The target is a TNase-like domain-containing protein from a Candidatus Bathyarchaeota archaeon, and the sequence may cover just one domain of it. Its site spans several strands and loops, mixing positive charges with nonpolar side chains.

Target sequence: MRDLPRRATVVKVDDAATFIIRPNMAVKLAGIQAPPMGTEESRRAKAELERLLLRKKVEFETREWDRLGRSIAFVRIDGVDVNKAMEEFLESLRSESP

The starting design is an 88-residue minibinder: NEEYNEKPLGGVTESELKKLLEKIYYLFADIVEDDGWSEKDWKELEKYYKLEKKLFIKFKDGKSTKKDFEKLKKLEKKLKKILKKQNQ

Predicted structure:
Amino acid sequence: MRDLPRRATVVKVDDAATFIIRPNMAVKLAGIQAPPMGTEESRRAKAELERLLLRKKVEFETREWDRLGRSIAFVRIDGVDVNKAMEEFLESLRSESP
Amino acid sequence: NEEYNEKPLGGVTESELKKLLEKIYYLFADIVEDDGWSEKDWKELEKYYKLEKKLFIKFKDGKSTKKDFEKLKKLEKKLKKILKKQNQ
């Protein structure tokens, strides 16, 4: 059995895969790669993560830490799997250009 | 015939230092579950998090020293005290 995930309020979204909680702690969505900076896909994906998380309380379960000490986590909000939601959103963007 | 690069760390191994860094992160994770901290407390926590992150990066760069380990031990004690105050 896993321990209960931790909860925290999202105060900023940095990109499609990265958000900030207090006290200025970055959390990355496990398994999600943000589109390259400066692309329309990057802008739209960041906006989607903001729509899902910004100023809301999330549950996150840290799986590992990256080279900069940032948590890489599975993230949920109100029962919704945010990692899966973002994976599906990114896939939908790619399919818009056959 | 493994060689250990322990001189900068004194008697502390890289494995021990890594475990301490991870323990400190979990202490932060426990502390931040509570939304009830004052703004003064949040500012103090941010200062401590910046220190831990700086020392984590130093560890990943292979530049940690025994002095860094001692700073982390002091930080661990401070965070445990903060967590204990939360439970009172």

All structures and binding outcomes here are computed predictions, not measurements. Each variant makes one replacement in the binder and is compared with the parent sequence, the best design up to that point.

Q: Y25, on the binder's first helix, rests against target M25, W65 and S71. What does Y25W do?

A: Predicted binding is stronger. Tryptophan keeps all three partners and also reaches target F60, so its larger ring probably fills this mostly nonpolar patch more completely. Y25W enters the parent sequence.

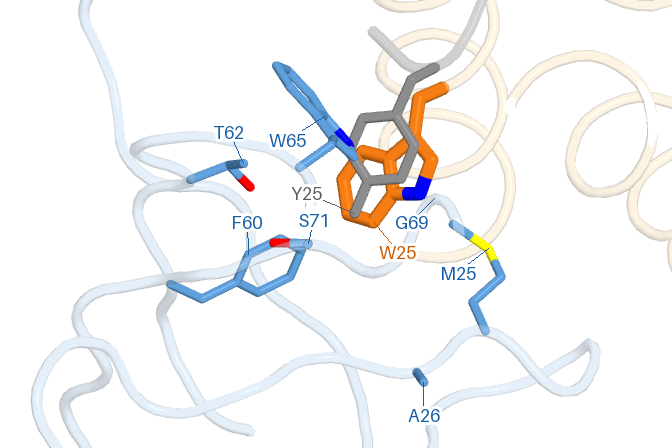
Y25W, with the old side chain gray, the new one orange, and target residues, including M25, F60, W65 and S71, blue. These views use one predicted model apiece and draw its polar contacts as dashes; the description keeps to bonds found in a majority of the models.

Q: Y49, on the second helix, lies against target N24 and M25. How does Y49W fare?

A: It scores below the parent sequence. Tryptophan stays on M25 but trades packing against N24 for a hydrogen bond to its backbone. The bulkier ring may fit less well here.

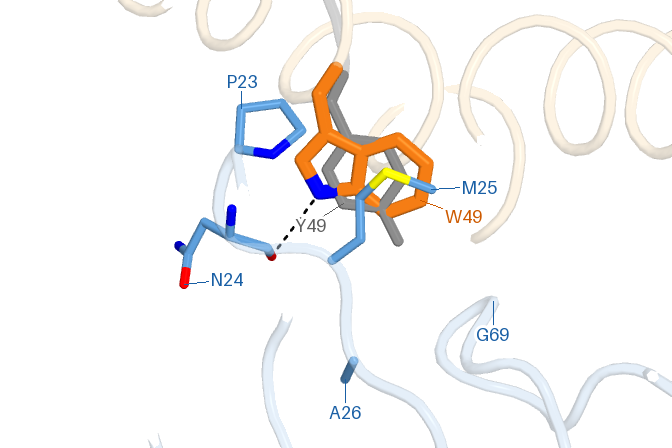
Y49W with target P23, N24 and M25.

Q: E33, on the first helix, packs against target R7, forms a salt bridge with it, and makes a backbone hydrogen bond to target K57. What follows from E33Q?

A: The variant is predicted to bind worse. Glutamine touches target R6 and R7 and bonds to the R7 backbone, but the salt bridge and K57 bond disappear, as does a hydrogen bond from binder K60 to the target W65 backbone. Any of these losses could contribute.

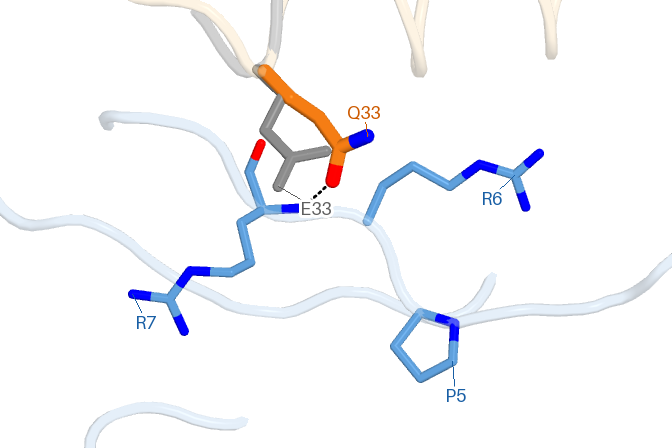
E33Q with target P5, R6 and R7.

Q: S64 sits in a binder loop with no lasting target contact. Does S64A matter?

A: Predicted binding weakens. Alanine makes no steady contact either, but binder K60 loses its bond to target W65. The effect may be indirect, through the shape of the loop.

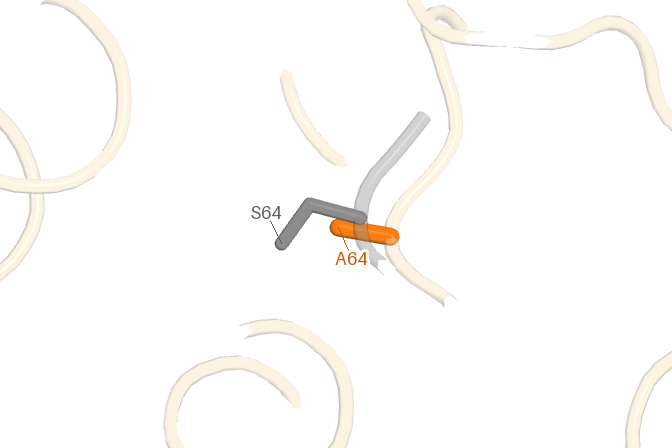
S64A, with no target residue near enough to be drawn.

Q: E22, on the first helix, leans on target W65. What about reversing its charge with E22R?

A: This scores below the parent sequence. Arginine still meets W65, but binder I57 leaves target L68, and binder K60 loses its W65 bond. Positive charge may be unwelcome near this arginine-rich site.

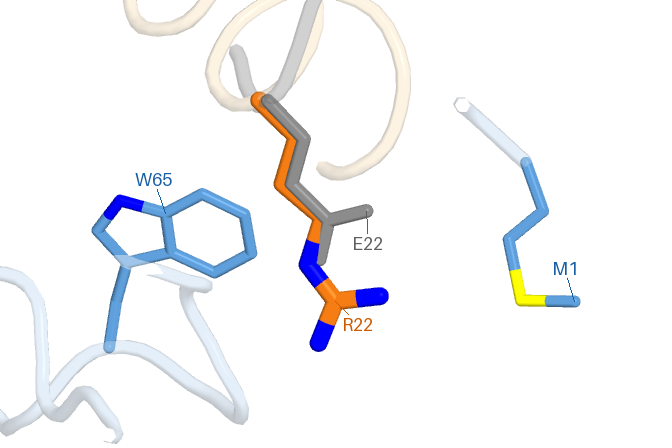
E22R with target M1 and W65.

Q: What if the same glutamate against target W65 becomes lysine, E22K?

A: Predicted binding is again weaker. Lysine keeps the W65 contact and binder V32 gains target M25, but the K60 bond is lost. Both positive replacements fall short, suggesting that charge matters, and E22 stays.

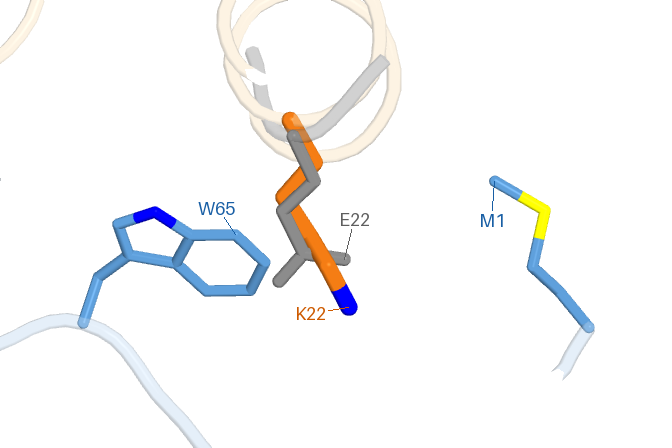
E22K with target M1 and W65.

Q: F59, on the second helix, has no stable contact with the target. What does F59Y change?

A: The variant scores about level with the parent sequence. Tyrosine also stays off the target, so its hydroxyl presumably has little to offer. F59 is retained.

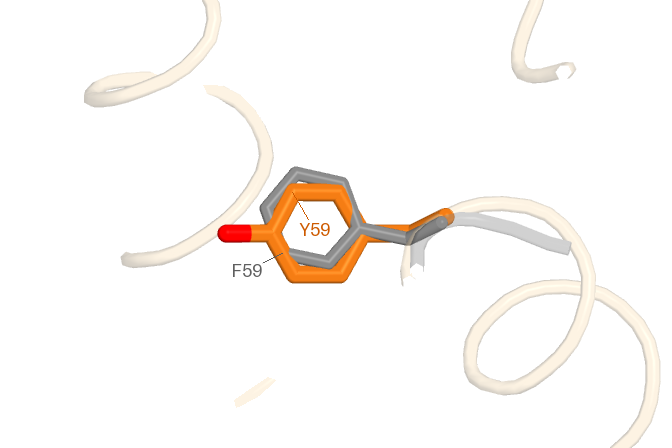
F59Y, with no target residue close enough to be shown.

Q: K60, on the second helix, hydrogen-bonds to the target W65 backbone and packs against target R67. How does K60R compare?

A: It is predicted to bind worse. Arginine bonds to the R67 backbone instead, bringing its charge close to R67's own, and binder D61 loses its salt bridge with R67. Other packing contacts shift too. Repulsion and the lost bonds are plausible causes.

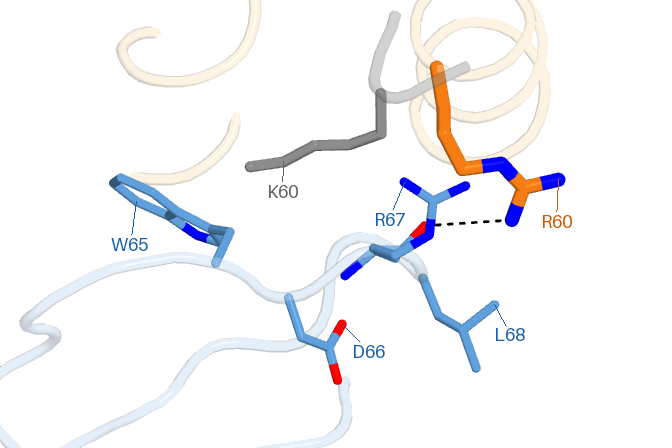
K60R with target W65, D66, R67 and L68.

Q: V32, on the first helix, presses against target R22. What happens with V32A?

A: The variant scores above the parent sequence. Alanine only grazes R22, but binder W25 gains target V27, binder F28 gains target P23, and binder E46 forms a hydrogen bond to target N24. A smaller side chain may let both helices settle more snugly. V32A joins Y25W in the parent sequence.

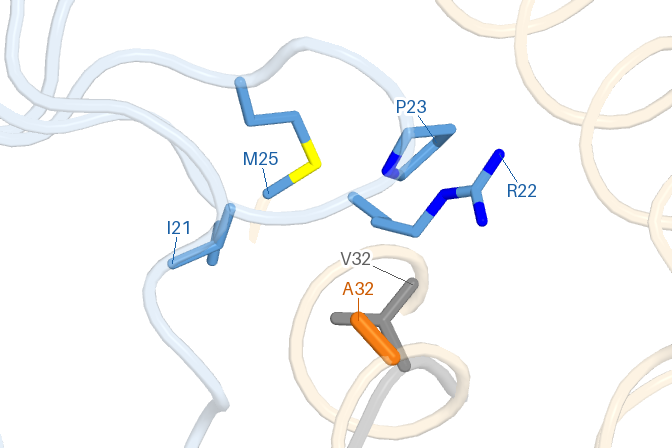
V32A with target R22, P23 and M25.

Q: Binder E33 now packs against target R7 and retains its backbone bond to target K57. What does E33M bring?

A: Predicted binding is weaker. Methionine lies against target R6 instead, and binder D30 loses a salt bridge with target R2. Like glutamine, methionine gives up the K57 bond, which may be their shared problem.

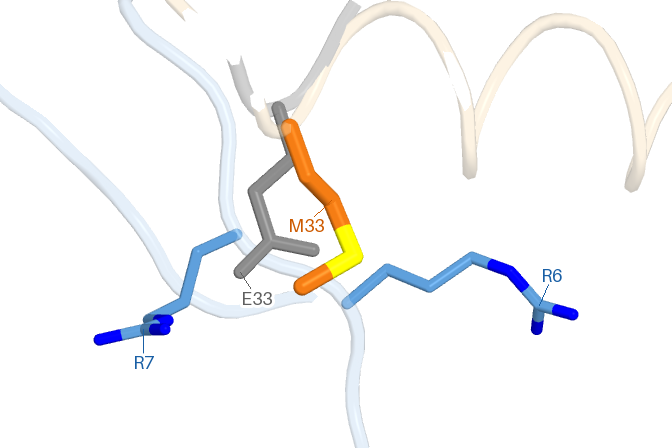
E33M with target R6 and R7.

Q: D30, on the first helix, forms salt bridges with target R2 and R6. What is the effect of D30E?

A: The variant is predicted to bind worse. Glutamate makes neither bridge and only brushes R6, while binder Y26 loses R6 too. The charge is unchanged, so the extra carbon probably puts it in the wrong place.

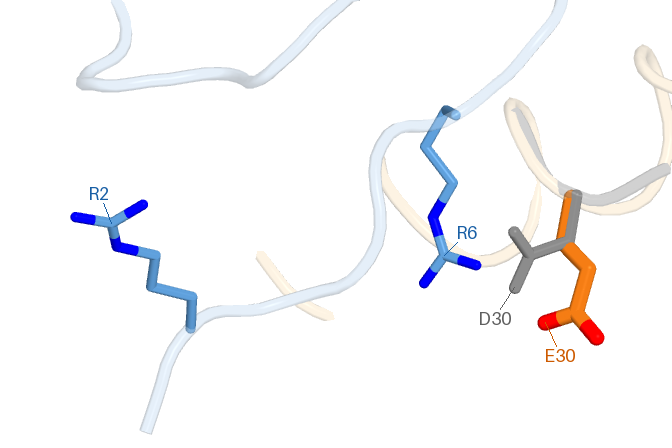
D30E with target R2 and R6.

Q: Y26, on the first helix, covers target R6, T62 and W65. Where does Y26S land?

A: It scores below the parent sequence. Serine hardly reaches target M1, R6 or W65. Binder A29 and E33 pick up R6, but E33 loses R7 and the K57 bond, and binder K60 loses its W65 bond. Serine seems too short to support this region.

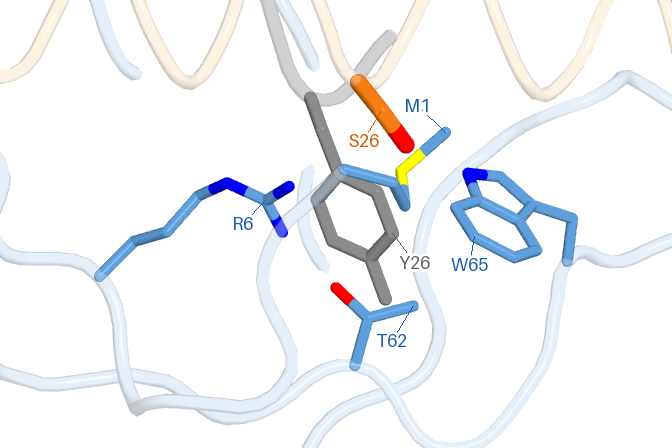
Y26S with target M1, R6, T62 and W65.

Q: And if that tyrosine on target R6, T62 and W65 becomes asparagine, Y26N?

A: Predicted binding is essentially unchanged. Asparagine holds on to R6 and W65, and binder W25 gains a hydrogen bond to the target G69 backbone. Reaching R6 and W65 apparently matters more than having a ring. The parent sequence keeps Y26.

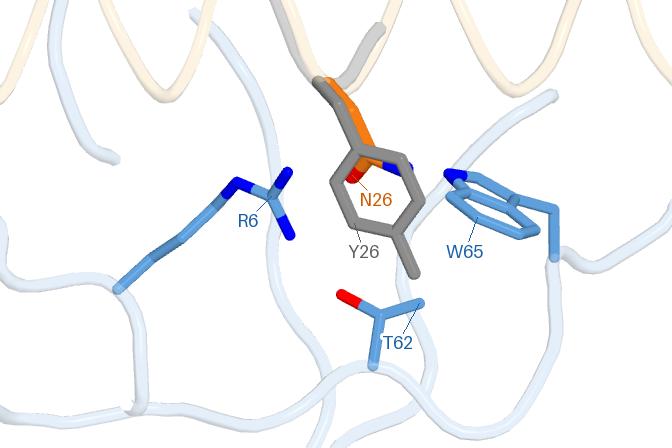
Y26N with target R6, T62 and W65.

Q: L45, on the second helix, touches target P23. What comes of L45N?

A: It scores about the same, and L45 stays. Asparagine still touches P23, suggesting that this contact need not be hydrophobic. The bridge from binder D30 to target R2 disappears without evident cost.

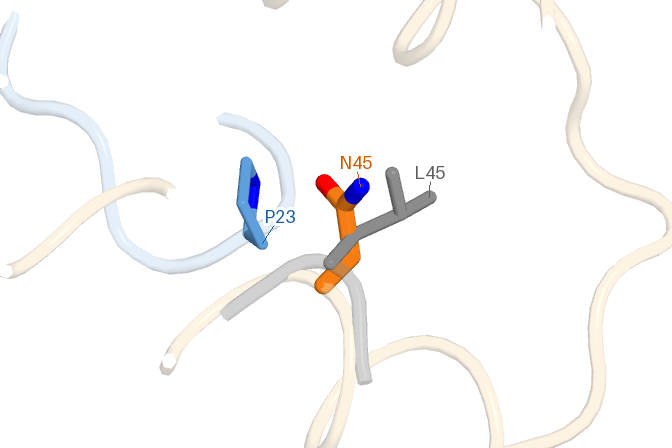
L45N with target P23.

Q: E46, on the second helix, both packs against and hydrogen-bonds to target N24. What does E46I do?

A: Predicted binding holds steady, and E46 remains. Isoleucine contacts target P23 instead, and binder D30 again loses target R2. Nonpolar packing may make up for the missing hydrogen bond.

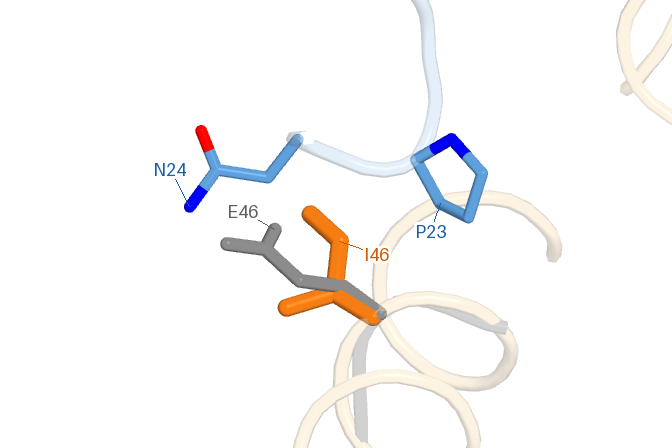
E46I with target P23 and N24.

Q: D61, on the second helix, now only skims target R67. How does D61Q turn out?

A: It is predicted to bind about as well. Glutamine makes no lasting target contact, while binder K60 gains packing against target W65 and D66. The aspartate probably contributes little here, though it is retained.

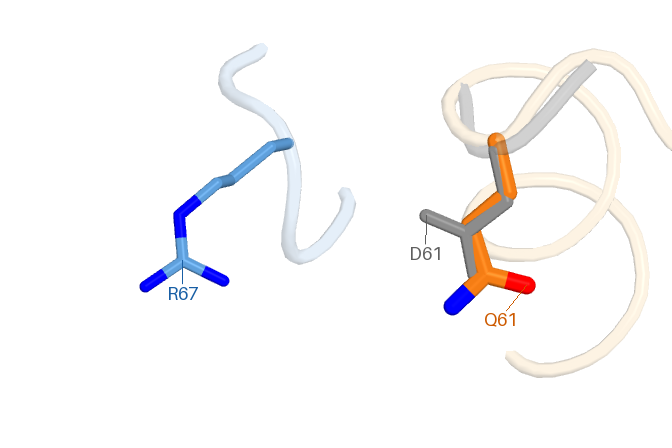
D61Q with target R67.

Q: Binder E33 still has its packing against target R7 and its backbone bond to target K57. What about E33N?

A: The variant scores on a par with the parent sequence, so E33 stays. Asparagine loses R7 but keeps the K57 bond, while binder A29 gains target R6 and binder D30 loses target R2. Of the three replacements here, only this one preserves both the K57 bond and predicted binding, suggesting that the bond matters more than the charge.

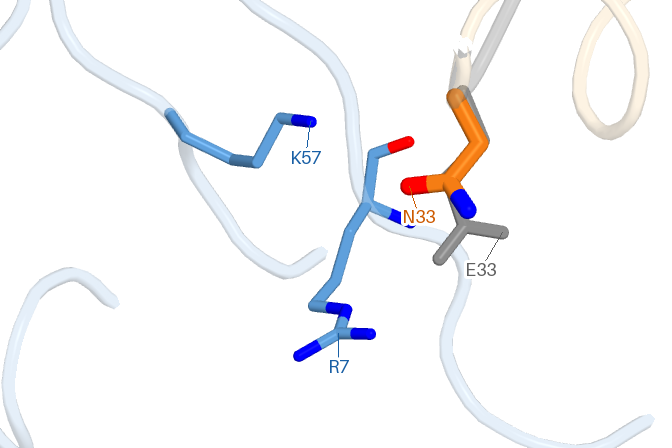
E33N with target R7 and K57.

The best design carries Y25W and V32A. It is predicted to bind far better than the starting design, with an interface modelled with confidence.

Final sequence: NEEYNEKPLGGVTESELKKLLEKIWYLFADIAEDDGWSEKDWKELEKYYKLEKKLFIKFKDGKSTKKDFEKLKKLEKKLKKILKKQNQ

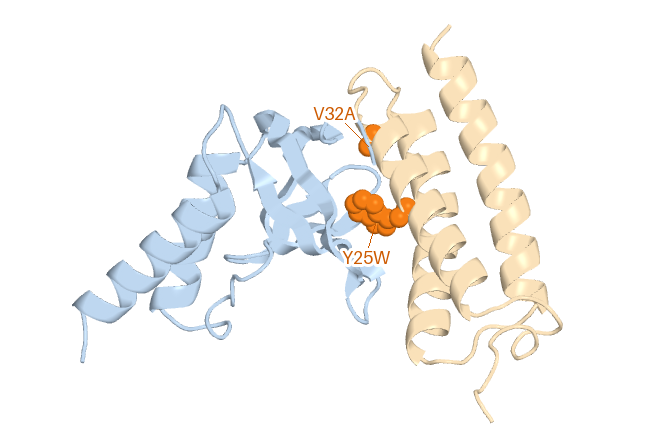
The final complex, with the target pale blue, the binder pale orange, and side chains that differ from the start as orange spheres.

So what does this target want? The predictions favor tryptophan at binder position 25, against target M25, V27, F60, W65 and S71, and a small side chain at 32, beside target R22. They favor aspartate at 30, bridging to target R6, and lysine at 60, bonded to the target W65 backbone. Position 26 needs to reach target R6 and W65, as tyrosine or asparagine does. At 33, glutamate or asparagine preserves the bond to target K57.

Binder F28, W42 and Y49 pack along target residues 22 to 25, while binder D35 and E39 pair with target K57 and R22, though only Y49 among these is tested. Positions 45, 46, 59 and 61 tolerate the replacements tried. The predictions argue against positive charge at 22, serine at 26, glutamate at 30, glutamine or methionine at 33, tryptophan at 49, arginine at 60 and alanine at 64.